# Fitting a nanobody to a DUF1330 protein

How does a binder cover a surface where oily and charged groups lie side by side? This site, on a DUF1330 domain-containing protein from Sphingomonadaceae, spans a helix and nearby strands and loops. Burying nonpolar atoms is generally favorable, but stripping water from a charge carries a cost.

Target sequence: MWKMKCYLLGNVVVTEPERFSEYLAQVPRIIAQYGGRYVVRGGAVHPLEGDLGIKRVILIEFDSREAADRFYDSEEYAPLKKLRMEAAQSQIMFVDAIGGDYAVGPDGDINNAVHLSGPASRRE

Starting nanobody: EVQLVESGGGLVQPGRSLTLSCAASGFISDSDLMGWYRQAPGKQRELVAAILLGVTRYADSVKGRFTISRDNAKNSIYLQMNSLRPEDTALYYCAAFIDATTKRYWGQGTQVTVSS

The predicted pose of the binder on its target:
Amino acid sequence: MWKMKCYLLGNVVVTEPERFSEYLAQVPRIIAQYGGRYVVRGGAVHPLEGDLGIKRVILIEFDSREAADRFYDSEEYAPLKKLRMEAAQSQIMFVDAIGGDYAVGPDGDINNAVHLSGPASRRE
Amino acid sequence: EVQLVESGGGLVQPGRSLTLSCAASGFISDSDLMGWYRQAPGKQRELVAAILLGVTRYADSVKGRFTISRDNAKNSIYLQMNSLRPEDTALYYCAAFIDATTKRYWGQGTQVTVSS
Repeated sequence: MWKMKCYLLGNVVVTEPERFSEYLAQVPRIIAQYGGRYVVRGGAVHPLEGDLGIKRVILIEFDSREAADRFYDSEEYAPLKKLRMEAAQSQIMFVDAIGGDYAVGPDGDINNAVHLSGPASRRE
Repeated sequence: EVQLVESGGGLVQPGRSLTLSCAASGFISDSDLMGWYRQAPGKQRELVAAILLGVTRYADSVKGRFTISRDNAKNSIYLQMNSLRPEDTALYYCAAFIDATTKRYWGQGTQVTVSS
């Protein structure tokens, strides 16, 4: 059985600092409850090219898109979602991973260890 | 663990200015909520000013007179207090909410007394 990781990628512009800190204090437990793991939590941004308008970067890994959806739509998250929306303006999205391990081949091609080919790929 | 040490308090006349400083012993960054609170005798501690990711918020009673700022190179935050009034008399506390650990820390406070 294969699965693709799914990432919650966010850019957060805080509008109410103290209310937002209440969100920050509570949300890690709910994220963990649904199998999420912080990869980036407001880490320093080091610009290279262009201006992306980035303020606070959040990157959270989930084991699957389904797990990420369960977190986002959960009853436990709902009051925190409301608090975040009142205390900040957020641009957030889910981004699917390419799946498995990957390497760049001799021609620059990206290879990964998992391919979704359906039932016909059958060797056991 | 973070330790916060306030300084700069004292006795000043109404209408004058004073700058409070808060030095942190542990690393702080723009992602950490920093703030100043005050407590007058017989009253509850109240927010004076807060800063997070460059966004500031002030109590209504100090807007236009007080300014919070952060200097990450010195690992410090400041409160510039202008046009001081007797009702600003209080023990002023520095506070930090550290994003990475979600823990809150308080300093011991510095006294500001505004009187003739």

All structures and binding outcomes here are computed rather than measured. Each mutant is compared with the parent sequence, meaning the best design so far. Numbering is sequential along each chain, with no antibody scheme applied.

## CDR2 and CDR1 at the helix

Binder Leu52, in CDR2, rests against target Val14, Pro17 and Phe20. Is the binder improved by changing Leu52 to Ile? It appears not; predicted binding worsens. No reliable pose emerges, but branching closer to the backbone may suit this nonpolar patch less well.

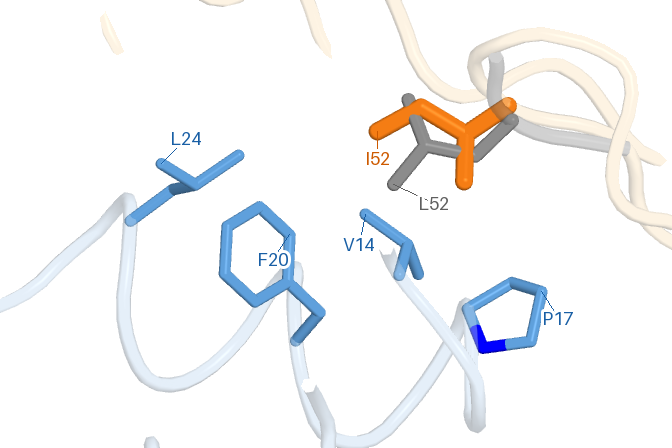
Leu52 to Ile, with the old side chain gray, the new one orange, and target Val14, Pro17, Phe20 and Leu24 blue. The close-ups each come from a single predicted structure, whose polar contacts are dashed; a bond that most other predictions lack is treated as absent in the text.

Binder Ala50, also in CDR2, only grazes target Glu18. Is the Ala50 to Lys mutant a better binder than the parent sequence? No, it is predicted to be poorer. Its placement is uncertain; lysine could pair with glutamate in principle, but may lack room here.

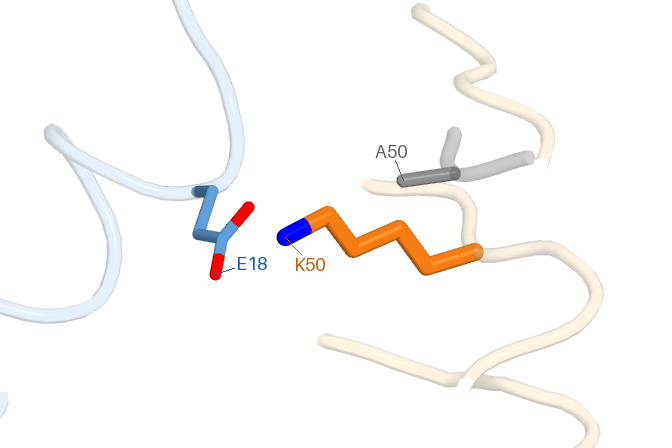
Ala50 to Lys beside target Glu18.

In CDR1, binder Leu33 lies against target Pro17, Glu18 and Ser21. Does Leu33 to Arg raise, lower or preserve binding? It lowers predicted binding. There is no dependable pose, though a charged group plausibly sits badly where leucine covers the helix.

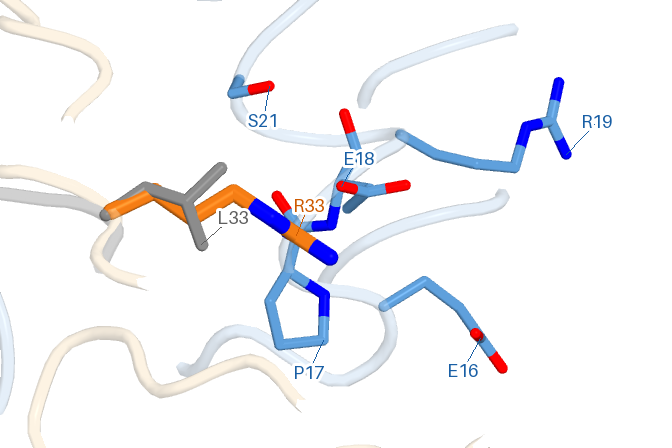
Leu33 to Arg, laid onto the parent's pose, near target Pro17, Glu18 and Ser21.

## CDR3 and the target's arginines

Binder Asp99, in CDR3, forms salt bridges with target Arg41 and Arg56, and also meets Arg41 through packing and a backbone hydrogen bond. Does Asp99 to Glu improve the binder? It appears not; predicted binding hardly changes. The charge is retained, but the model cannot say whether the bridges survive.

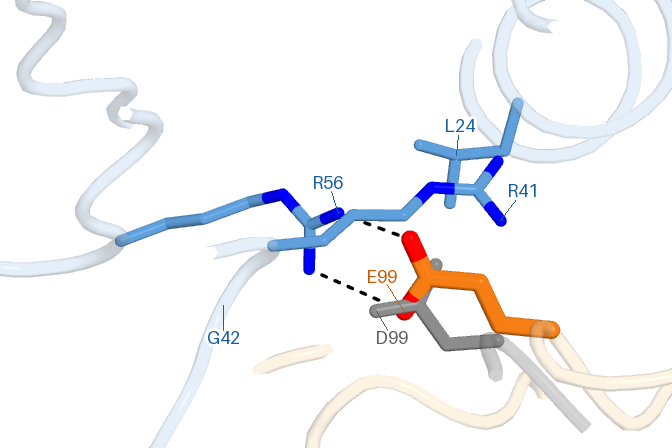
Asp99 to Glu near target Arg41, Gly42 and Arg56.

Binder Phe97, in CDR3, covers Ser21, Leu24 and Ala25 of the target helix. Does Phe97 to Asp make a better binder? No, the prediction is a poorer one. The new contacts are unresolved, but a small, charged side chain probably cannot replace the ring's broad nonpolar face.

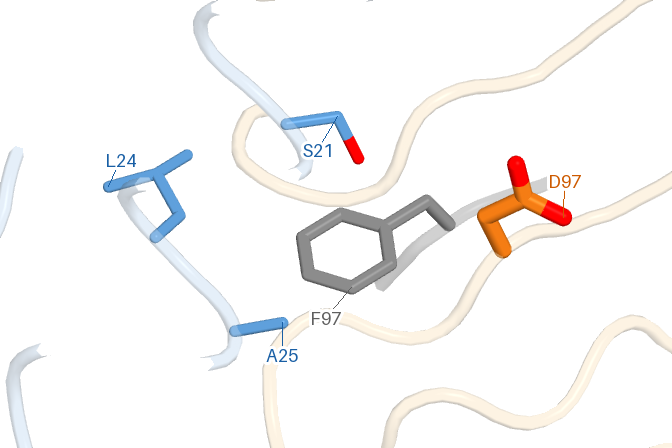
Phe97 to Asp beside target Ser21, Leu24 and Ala25.

Binder Leu53, in CDR2, leans on target Arg56. Does Leu53 to Gln strengthen, weaken or preserve binding? The prediction is that it preserves it. Glutamine hydrogen-bonds to the backbone of target Lys55, and binder Arg57 gains packing against target Glu16. These contacts may simply offset the lost one, and the parent sequence keeps leucine.

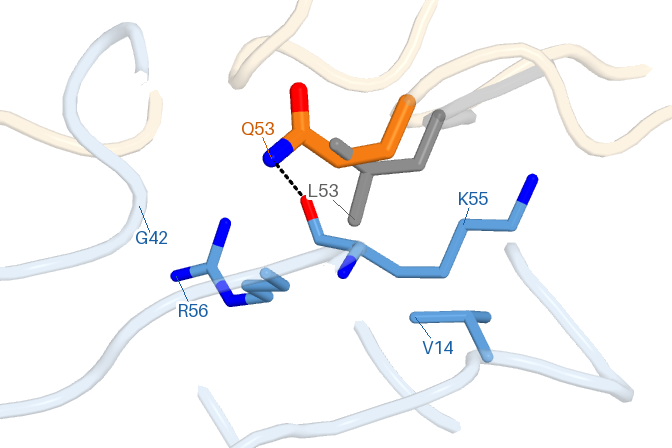
Leu53 to Gln among target Val14, Gly42, Lys55 and Arg56.

Binder Asp99 to Lys reverses the charge facing target Arg41 and Arg56. Is this an improvement? Apparently not; computed binding stays about level. The pose is uncertain, but tolerance of the opposite charge suggests that aspartate's salt bridges bring little net benefit.

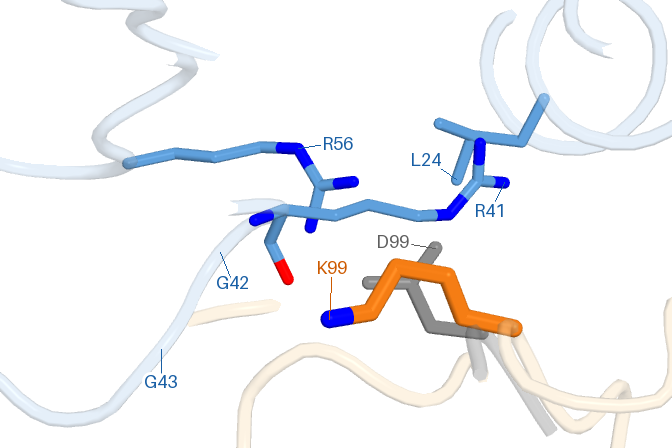
Asp99 to Lys, laid onto the parent's pose, near target Arg41 and Arg56.

Binder Asp99 to Trp exchanges those same salt bridges for a large aromatic group. Is this mutant better than the parent sequence? No, it is expected to bind less well. With no trustworthy pose, one possible reason is that a rigid ring crowds a space that flexible glutamate and lysine can accommodate themselves to.

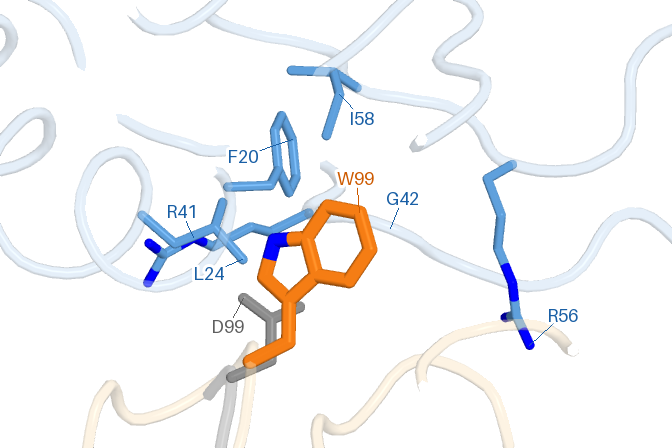
Asp99 to Trp near target Phe20, Leu24, Arg41 and Arg56.

Binder Arg104, in CDR3, just brushes target Ser21. Does Arg104 to His raise, lower or preserve binding? It lowers it in the prediction. The mutant cannot be placed reliably, and so faint an original contact does not explain the loss.

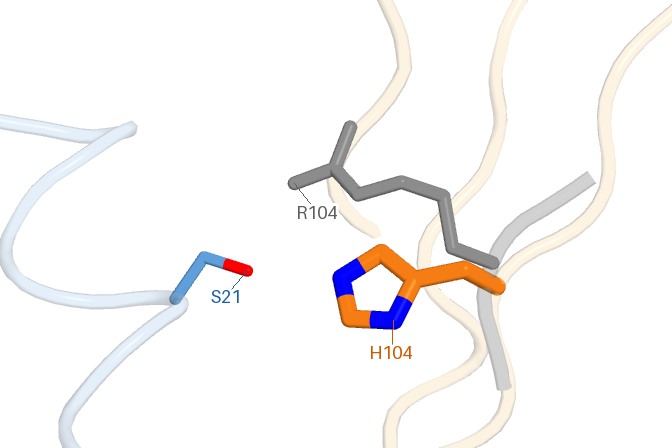
Arg104 to His near target Ser21.

Binder Asp99 to Pro removes the charge paired with target Arg41 and Arg56 and restricts the backbone. Is the binder improved? It appears so: predicted binding is stronger, and Pro99 joins the parent sequence.

Proline settles against target Leu24 and Ala25. Binder Leu52 gains target Ser21 and Leu24 while leaving Val14, binder Phe97 loses target Leu24, and binder Ser31 loses its hydrogen bond to the backbone of target Gly42. A compact nonpolar ring and a stiffer loop may seat the binder better on the helix.

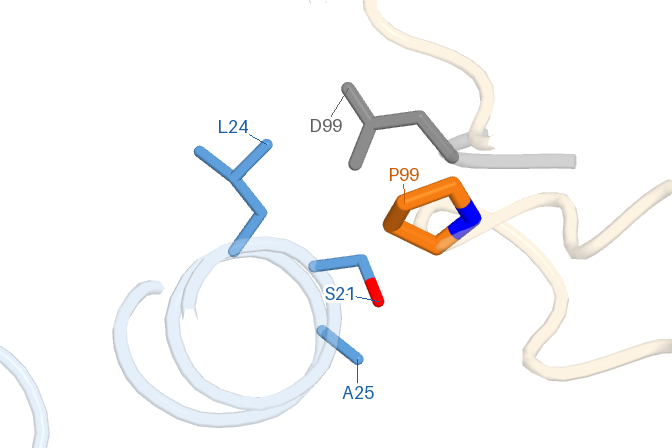
Asp99 to Pro, with the old binder laid onto the new pose, beside target Ser21, Leu24 and Ala25.

## Between strand and helix

Binder Val55, in CDR2, now touches target Val14 and Pro17. Is the Val55 to Asp mutant the better binder? Yes, it is predicted to be far better, and Asp55 is carried forward with Pro99.

Aspartate lies against target Val13 and Val14, hydrogen-bonds to the Val14 backbone and forms a salt bridge with target Lys55. Elsewhere, binder Asp30 gains packing and a salt bridge with target Arg56, and binder Ala50 meets target Pro17. The carboxylate probably anchors CDR2 through polar partners that valine cannot use.

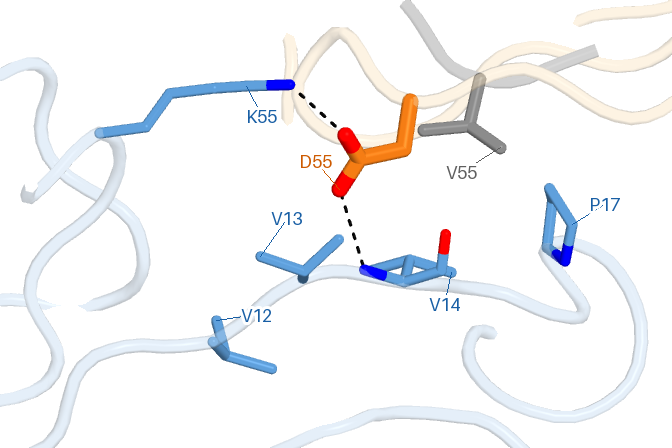
Binder Val55 to Asp beside target Val13, Val14, Pro17 and Lys55.

Binder Leu52 now contacts target Pro17, Phe20, Ser21 and Leu24. Does Leu52 to Ala raise, lower or preserve binding? It lowers predicted binding sharply. No pose is convincing, but a methyl group would likely leave a gap. Together with the isoleucine result, this suggests that both reach and shape matter.

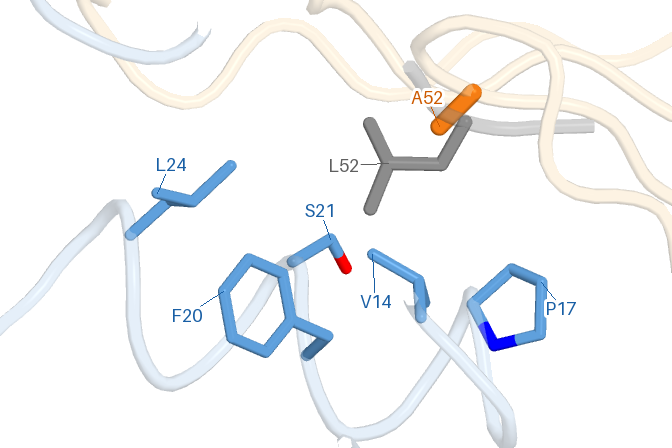
Leu52 to Ala, laid onto the parent's pose, near target Pro17, Phe20, Ser21 and Leu24.

Binder Pro99 sits on target Leu24 and Ala25. With Asp55 present, does reverting Pro99 to Asp improve the binder? It appears not; predicted binding becomes far worse. Although the new geometry is uncertain, Asp55 seems unable to compensate for the loss of proline's packing or rigidity.

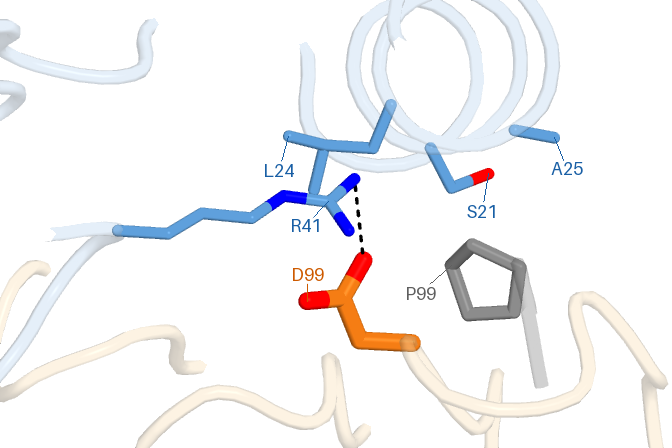
Pro99 to Asp near target Ser21, Leu24, Ala25 and Arg41.

Binder Thr56, in CDR2, makes only glancing contact with target Pro17. Is the Thr56 to Trp mutant better than the parent sequence? No, they are predicted to be on par, so threonine stays. Tryptophan also scarcely reaches Pro17, suggesting that its extra bulk lies outside the interface.

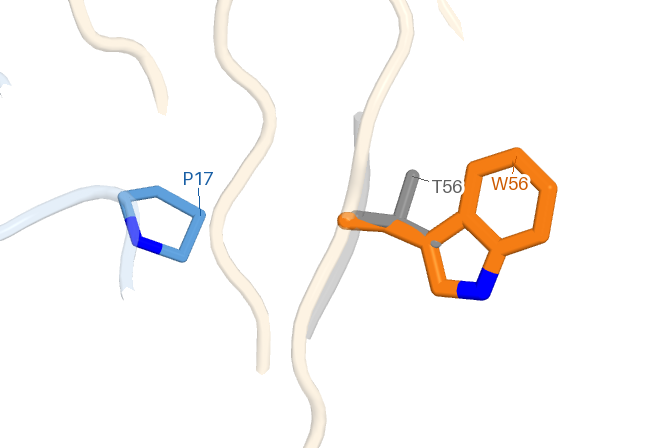
Thr56 to Trp near target Pro17.

## CDR1, CDR2 and their charged neighbors

Binder Leu33 still covers target Pro17, Glu18 and Ser21. Does Leu33 to Lys strengthen, weaken or preserve binding? It greatly weakens modelled binding. The contacts cannot be assigned, but both lysine and arginine lose here, suggesting that nonpolar packing is worth more than a possible pairing with Glu18.

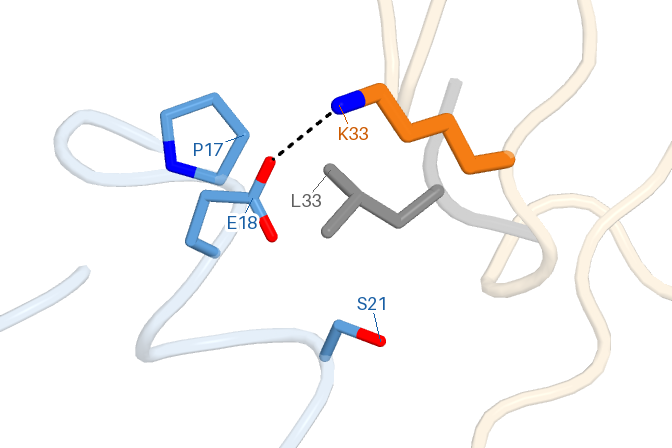
Leu33 to Lys beside target Pro17, Glu18 and Ser21.

Binder Asp55 touches target Val13 and Val14 and bonds to the Val14 backbone and target Lys55. Is the binder improved by Asp55 to Met? It appears not; computed binding is far worse. Methionine keeps the packing against both valines but loses the hydrogen bond and salt bridge. Those polar contacts probably explain aspartate's advantage, though their separate contributions are unknown.

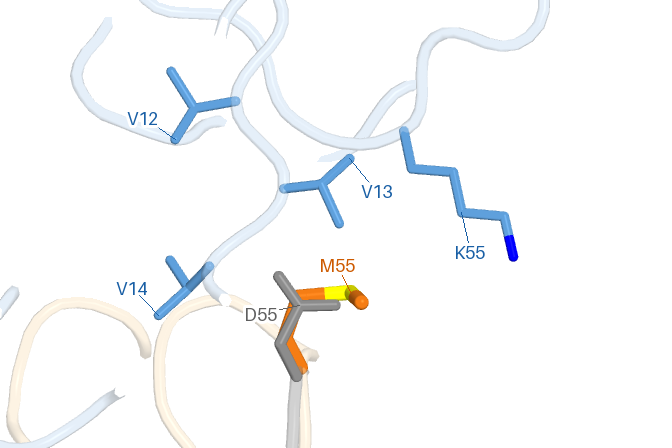
Binder Asp55 to Met beside target Val13, Val14 and Lys55.

Binder Asp30, in CDR1, rests against target Arg56 and forms a salt bridge with it. Does Asp30 to Glu give a better binder? No, the two are predicted to be comparable, and aspartate stays. Glutamate makes the same contacts, so the pairing seems to tolerate either length.

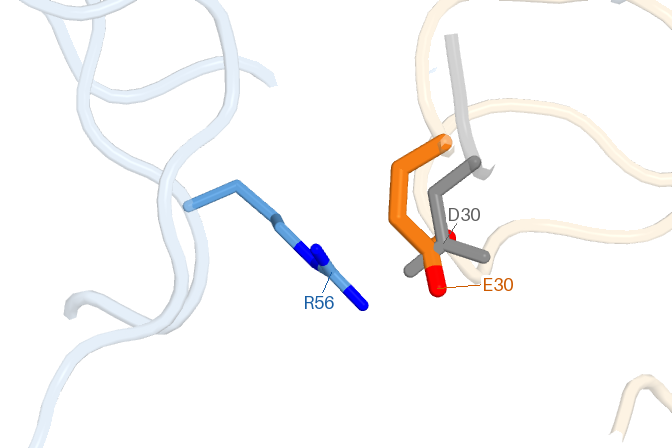
Asp30 to Glu beside target Arg56.

## The whole interface

The best design carries Val55 to Asp and Asp99 to Pro. It is predicted to bind far better than the start, with moderate confidence in its modelled interface.

Its sequence: EVQLVESGGGLVQPGRSLTLSCAASGFISDSDLMGWYRQAPGKQRELVAAILLGDTRYADSVKGRFTISRDNAKNSIYLQMNSLRPEDTALYYCAAFIPATTKRYWGQGTQVTVSS

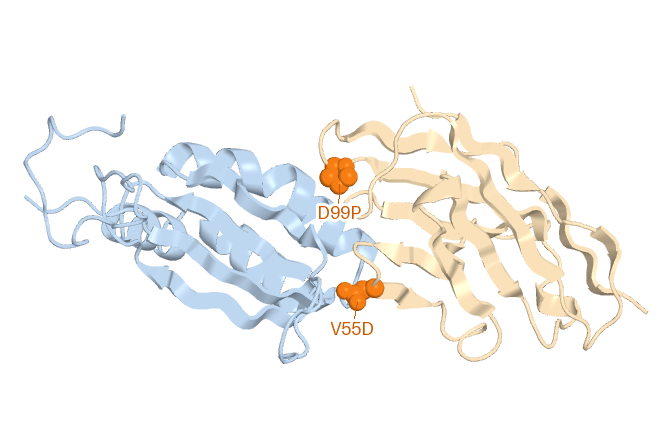
The final complex, with the target pale blue, the binder pale orange and the side chains that differ from the start as orange spheres.

Against the target helix, the predictions favor well-fitted nonpolar side chains: binder Leu33, Leu52, Phe97 and Pro99. Beside the helix, they favor aspartate at binder position 55, reaching the target's Val14 backbone and Lys55. Either acid serves at binder position 30, opposite target Arg56. Binder Tyr37 and Arg57 pair with target Glu18 and Glu16, respectively, though no mutant tests them. Binder positions 53 and 56 each tolerate the one replacement tried.

On the binder, the predictions argue against positive residues at 33 or 50, a shortened or differently branched side chain at 52, a nonpolar residue at 55, aspartate at 97, tryptophan or aspartate in place of Pro99, and histidine at 104. Overall, they favor keeping the helix under nonpolar cover and placing charge pairs around its edge.